Client: How does an antibody grip a helical surface where greasy side chains lie among charged ones? My target is a histidine kinase from Verrucomicrobiota, possibly just one domain.

Target: MEKKEAIDQIMSHCRDIASKVTSLHQLSPKLNDPAAHGEIIKALFELTKNVEVVKKQVMKSQKRDESPEM

Starting Fv: VH: QVQLVESGGGLIQPGGSLRLSCAVSGFSFSDSAMTWVRQAPGKGLEWVSVIGLLSIINYADSVVGRFTISRDNSKNTLYLQMNSLRAEDTAVYYCASDDERIGVLLYFAYWGQGTLVTVSS VL: DIQMTQSPSTLSASVGDRVTITCRASQSIGSLLAWYQQKPGKAPKLLIYDASSLQSGVPSRFSGSGSGTEFTLTISSLQPDDFATYYCQQAYSGLSATFGQGTKVDIK

Predicted structure:
């Protein structure tokens, strides 16, 4: 697998995670447990932050390949 | 020093369109959830839309299908495209941001000073 | 939708008074509530988050309490700078917010 293909697959998985996080936000209030729901939304906040870190590192790696070396 | 500056407001006829912008500085824009909140003259605050991390988006029922929230992280700018405007959309529009130290995306720690949108014949 | 109802809608108070504002949610929201202060012509300012946590830079005379469906904002000794409108806001939905209708605190 080439690096370009790996980048595309990582970004695709990040989009899938975003879709699942949206679904979890929609489902969590239906637990009818405000204490649990409060902890879940804080955890989802941190999860999305960490996925953004993954995306940033992939984009940084791609930019290094595009930098002039001459 | 945190700064949020809205622009693009003005006078428009019903059925028209406007695009609002919010320029952000003083914090990591790409790490923040961004929100539009509006306030009709003499009235209370009304949440309009959020765009979170991973481009997770939601809208108030009163604007869904007519308004589109977006962001450009390379320009540290939040946008609100408003189509099919109605008299009821007349308000000061604020942009607002979470504080990542709090860890909840809908506690609005930072606010701009607002831009006025007037929709009238 | 979660409805947020504040009381009173308006109150008159003197400097030094203890002021209490109530916010009621139409369903339990746990502690996922914020309070904002807004002065005429200005943007709102976050005072309290998570029902009782004081935002950085907010004077300690402000305090919040409550959980479930009923919440209070208390100003222990009202100052001239505190004449404003106060809003509560639920953060329980996670992807949407609802504000109360506001409580205006006027000088007596």

Consultant: It has to cover the nonpolar patches without stranding the charges. The structures and outcomes we discuss are computed predictions, not assay measurements. H: and L: mark the antibody's heavy and light chains, target residues have no prefix, and numbering is sequential along each chain. Each candidate is compared with the parent, the best design so far, and its mutations carry forward only if it wins.

Client: Take L:Y92K with L:L95V. L:Tyr92 lies against Pro29, Pro34 and His37, with a backbone hydrogen bond to His37, while L:Leu95 meets His25. Is this candidate going to bind worse?

Consultant: Yes, far worse by prediction, with no reliable pose. Lysine and the shorter valine probably cover these rings poorly.

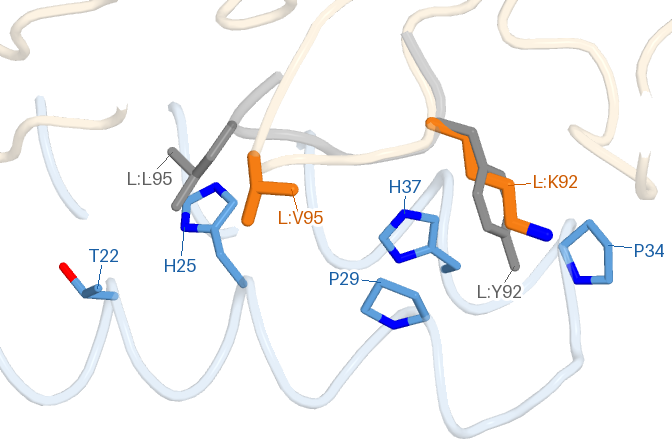
L:Y92K and L:L95V on the parent's pose near His25, Pro29, Pro34 and His37, with old side chains gray, new ones orange and target residues blue. The close-ups each come from a single predicted structure, whose polar contacts are dashed; the text counts only contacts that most of the models share.

Client: H:Leu54 nestles among Ala18, Thr48, Val51 and Glu52; L:Ser28 grazes Pro34. Would H:L54K with L:S28N improve the binder?

Consultant: Probably not; it looks far worse, and its placement is uncertain. Burying a charge in that largely nonpolar pocket may be the cost.

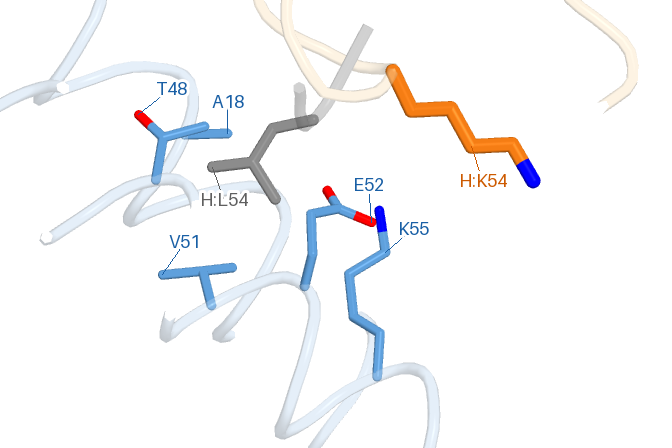
H:L54K beside Ala18, Thr48, Val51 and Glu52.

Client: H:Gly103 skims Lys42 and Phe45, L:Ala91 skims Ile41, and L:Tyr92 covers the prolines and His37. Gain, loss or no change from H:G103Y, L:A91T and L:Y92F?

Consultant: A predicted loss. H:Tyr103 reaches Lys42, Phe45 and Glu46, but L:Phe92 drops Pro34 and L:Thr91 holds nothing steadily. H:Val104 also leaves Lys42, and L:Leu32 leaves Ile41, so the added bulk may displace neighbors.

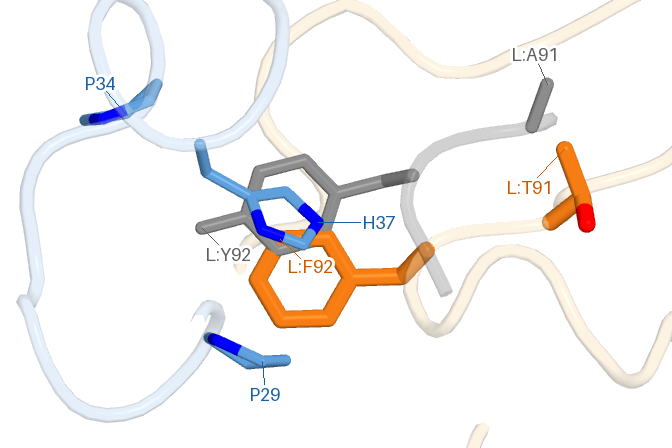
L:Y92F and L:A91T with Pro29, Pro34 and His37.

Client: H:Leu54 fills its pocket, and H:Asp98 brushes Phe45. Is the candidate with H:L54D and H:D98V predicted to bind better?

Consultant: No, far worse, without a dependable pose. Aspartate would sacrifice nonpolar packing and could repel Glu52.

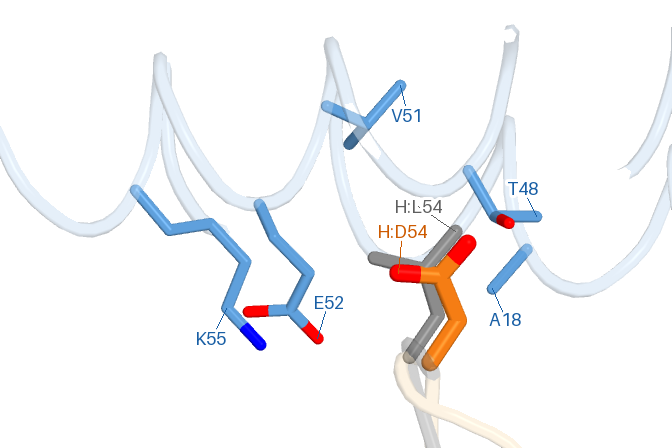
H:L54D on the parent's pose, with Ala18, Thr48, Val51 and Glu52.

Client: H:Asp31 forms a salt bridge with Lys56, while H:Asp98 and H:Gly103 only graze the target around Phe45. Will H:D31G, H:D98N and H:G103N make binding worse?

Consultant: No, it is predicted to be better, and this becomes the parent. H:Gly31 gives up the bridge and, like H:Asn98, just brushes Phe45. H:Asn103 settles against Lys42, Phe45 and Glu46, and H:Leu53 gains Phe45. Fuller coverage of that ring may help, though no single mutation can take credit.

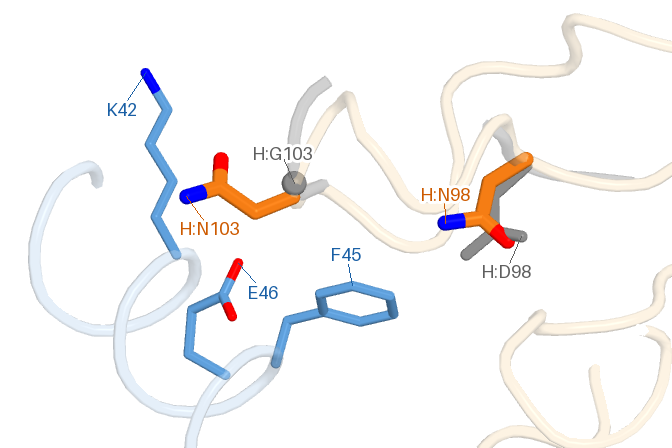
H:G103N and H:D98N near Lys42, Phe45 and Glu46.

Client: H:Leu53 touches Phe45, Thr48, Lys49 and Glu52; H:Asn103 touches Lys42, Phe45 and Glu46. Would H:L53F with H:N103K improve things?

Consultant: Probably not; it looks worse. H:Lys103 pairs with Glu46 and L:Leu95 gains Thr22, but position 103 loses Lys42 and H:Phe53 loses Glu52. The rigid ring may fit less well than leucine.

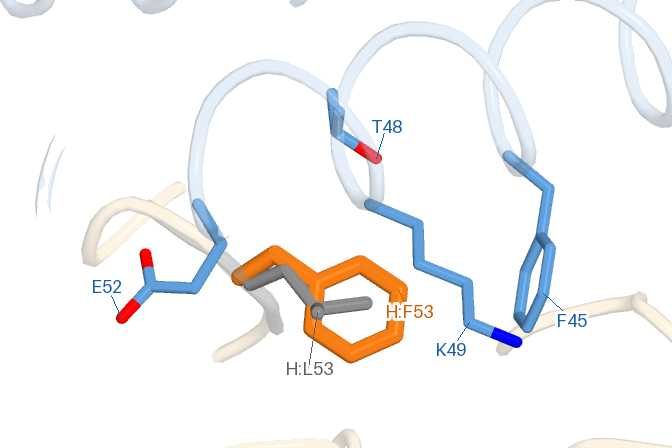
H:L53F with Phe45, Thr48, Lys49 and Glu52.

Client: H:Ile56 rests on Ala18 and Val21, and L:Tyr92 on Pro34 and His37. Gain, loss or no change from H:I56F with L:Y92Q?

Consultant: A large predicted loss, with no convincing pose. Phenylalanine may crowd the helix, and glutamine lacks tyrosine's broad ring.

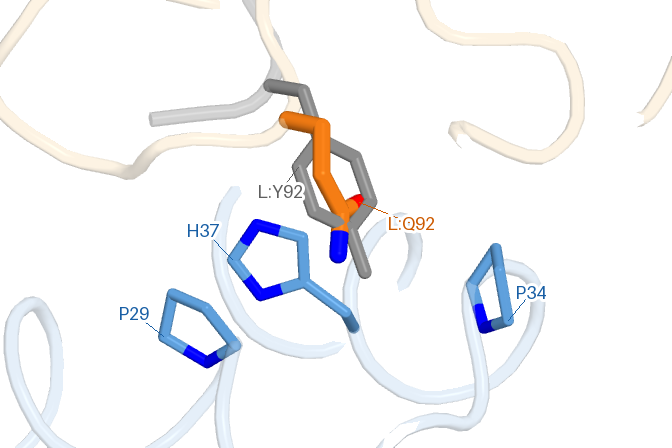
L:Y92Q near Pro29, Pro34 and His37.

Client: H:Leu54 occupies its pocket, L:Asp50 pairs with Lys42, and L:Leu95 meets His25. Are H:L54V, L:D50I and L:L95G predicted to give a better binder?

Consultant: No, a far worse one, with no settled placement. Shortening two leucines while removing a charge partner plausibly weakens three separate holds.

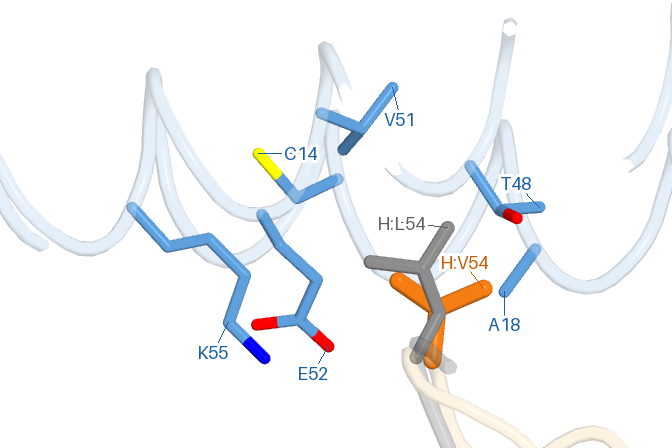
H:L54V on the parent's pose, with Ala18, Thr48, Val51 and Glu52.

Client: H:Asn103 spans Lys42, Phe45 and Glu46. L:Ala91 and L:Gly94 skim Ile41, the glycine also His25. Will H:N103A, L:A91D and L:G94I bind worse?

Consultant: Yes, far worse in the prediction, and no pose is trustworthy. Alanine offers less surface, while the light loop may not accommodate charge or bulk near Ile41.

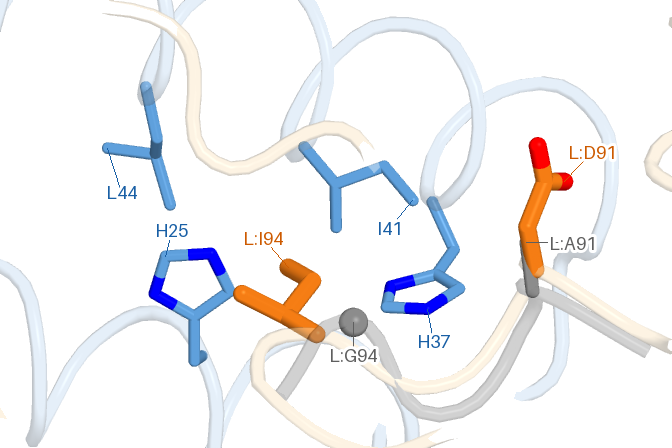
L:G94I and L:A91D on the parent's pose, near His25, His37 and Ile41.

Client: H:Gly31 brushes Phe45, H:Leu105 presses against it, and L:Leu32 contacts Ile41. Would H:G31P, H:L105M and L:L32W help?

Consultant: Probably not; the candidate looks worse. H:Pro31 still only brushes Phe45, H:Met105 shifts to Ile41, and L:Trp32 moves to His37 and Gly38. L:Leu95 gains Thr22, but that may not repay the lost packing on Phe45.

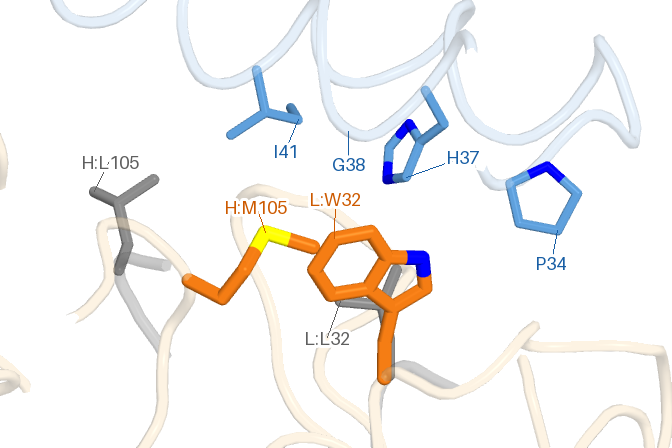
L:L32W and H:L105M near His37, Gly38 and Ile41, with the parent overlaid on the candidate's pose.

Client: H:Asn103 lies along Lys42, Phe45 and Glu46, and H:Leu105 on Phe45. Gain, loss or no change from H:N103K with H:L105P?

Consultant: A predicted gain, making this the parent. H:Lys103 keeps all three contacts and adds a salt bridge to Glu46. H:Pro105 stays on Phe45, and L:Leu32 gains Gly38. Proline may steady the loop. The same lysine appeared in a losing candidate with H:L53F, so its companions seem to matter.

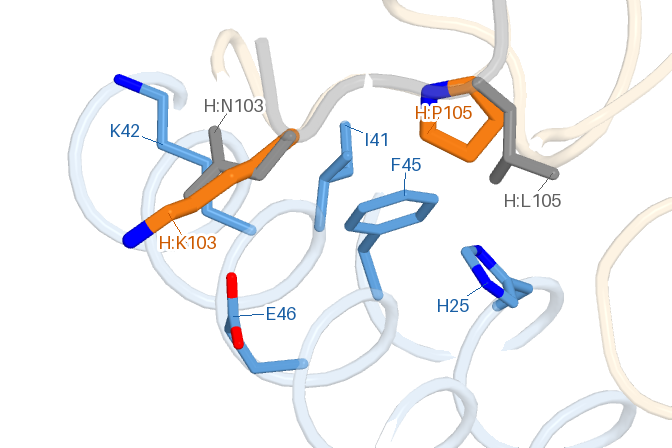
H:N103K and H:L105P with Ile41, Lys42, Phe45 and Glu46.

Client: H:Glu100 pairs with Lys49 and, like H:Pro105, touches Phe45. H:Val104 meets Ile41 and Lys42. Are H:E100S, H:V104M and H:P105V predicted to be better?

Consultant: No, worse. All three keep their packing, but the Lys49 bridge disappears, L:Leu32 leaves Ile41, and L:Tyr92 loses its packing and hydrogen bond with Pro29. The missing charge pair and a looser loop could both contribute.

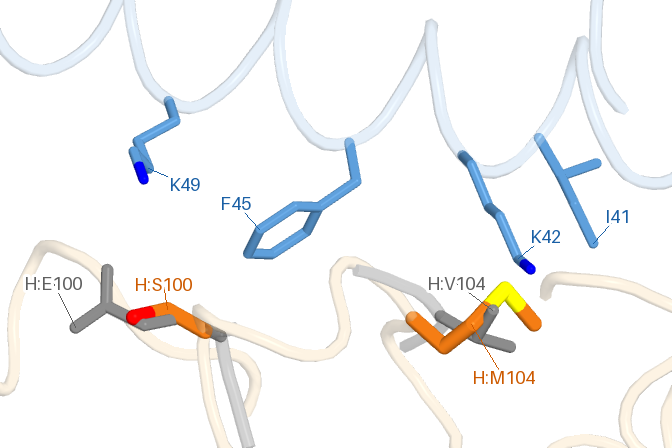
H:V104M and H:E100S with Ile41, Lys42, Phe45 and Lys49.

Client: H:Leu54 and H:Ile56 flank Ala18, and L:Asp50 pairs with Lys42. Will H:L54K, H:I56F and L:D50Y bind worse?

Consultant: Yes, the prediction is far worse, with no credible pose. Charge and bulk probably disrupt the aliphatic patch, and tyrosine cannot replace the salt bridge.

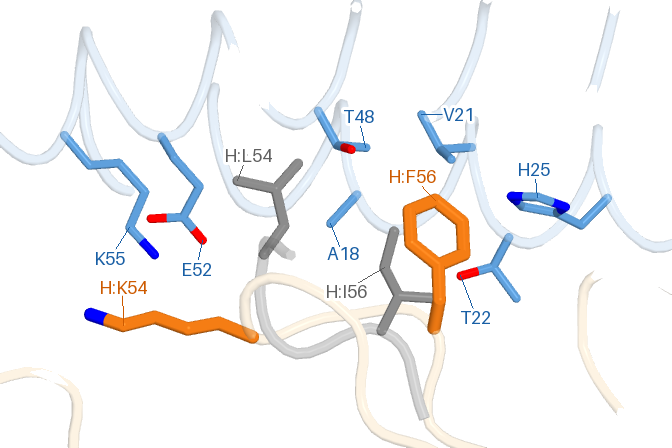
H:L54K and H:I56F on the parent's pose, near Ala18, Val21, Thr48 and Glu52.

Client: H:Leu54 sits in its pocket, L:Ser28 grazes Pro34, and L:Leu95 meets His25. Would H:L54I, L:S28T and L:L95K improve the binder?

Consultant: Probably not; it looks far worse. H:Ile54 keeps the pocket contacts and L:Thr28 still grazes Pro34. L:Lys95 abandons His25 and merely brushes Gln26, while L:Tyr92 loses its hydrogen bond to Pro29. Those losses may matter, but the contacts don't fully explain so large a drop.

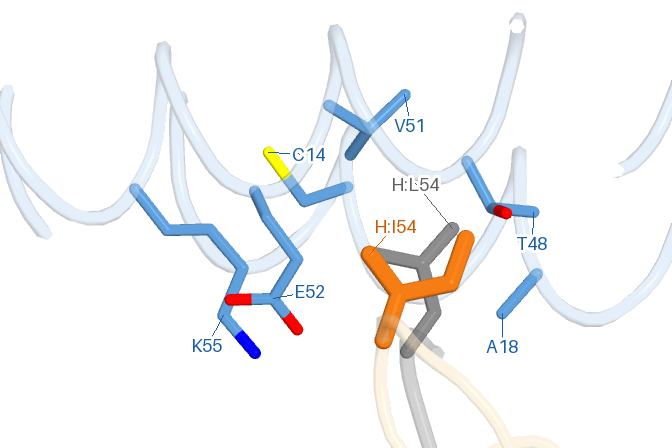
H:L54I with Ala18, Thr48, Val51 and Glu52.

Client: H:Leu54 holds the pocket, L:Tyr92 the prolines and His37, and L:Leu95 His25. Gain, loss or no change from H:L54R, L:Y92I and L:L95F?

Consultant: A large predicted loss, and the pose is unresolved. Arginine probably suits the pocket poorly, and both light-chain mutations alter shapes that fitted the target's rings.

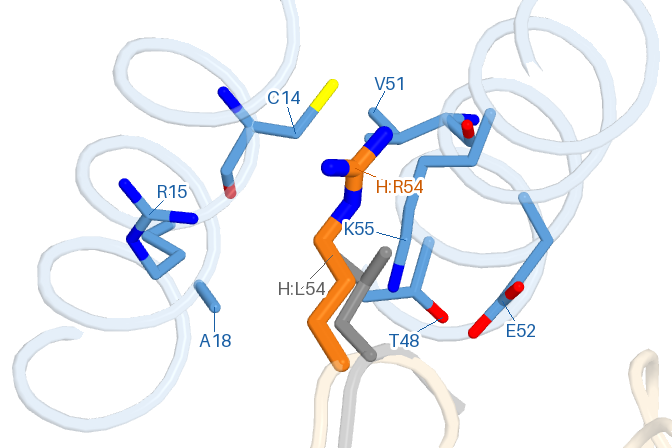
H:L54R on the parent's pose, with Ala18, Thr48, Val51 and Glu52.

Client: Which design comes out best?

Consultant: The one carrying H:D31G, H:D98N, H:G103K and H:L105P. It is predicted to bind far better than the start, with a confidently modelled interface.

Final Fv: VH: QVQLVESGGGLIQPGGSLRLSCAVSGFSFSGSAMTWVRQAPGKGLEWVSVIGLLSIINYADSVVGRFTISRDNSKNTLYLQMNSLRAEDTAVYYCASNDERIKVPLYFAYWGQGTLVTVSS VL: DIQMTQSPSTLSASVGDRVTITCRASQSIGSLLAWYQQKPGKAPKLLIYDASSLQSGVPSRFSGSGSGTEFTLTISSLQPDDFATYYCQQAYSGLSATFGQGTKVDIK

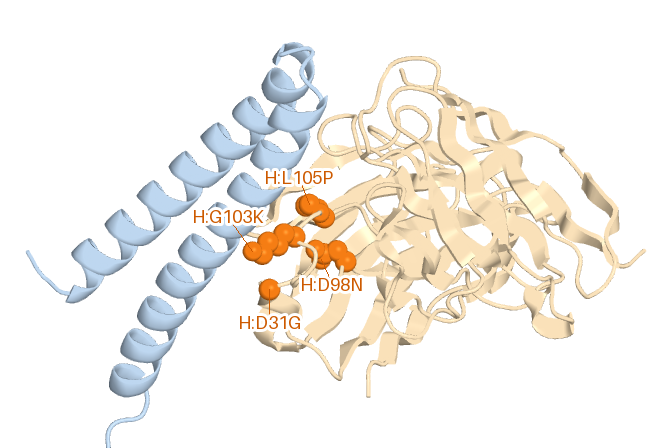
The final complex, with the target pale blue, the binder pale orange and side chains differing from the start as orange spheres.

Client: So what does this target want?

Consultant: The predictions favor aliphatic side chains at H:Leu54 and H:Ile56 over Ala18, Val21 and Val51, with H:Leu53 and H:Pro105 covering Phe45, and H:Val104 and L:Leu32 covering Ile41. Around that core they favor matched charges: H:Glu100 with Lys49, H:Lys103 with Glu46, and L:Asp50 with Lys42. The bridge to Lys56 looks dispensable. They also favor L:Tyr92 against Pro29, Pro34 and His37, and L:Leu95 against His25.

They disfavor charge at H:54, larger rings at H:53, H:56 or L:32, and replacing L:Tyr92 or L:Leu95. Every candidate changes several residues, so these preferences remain inferences.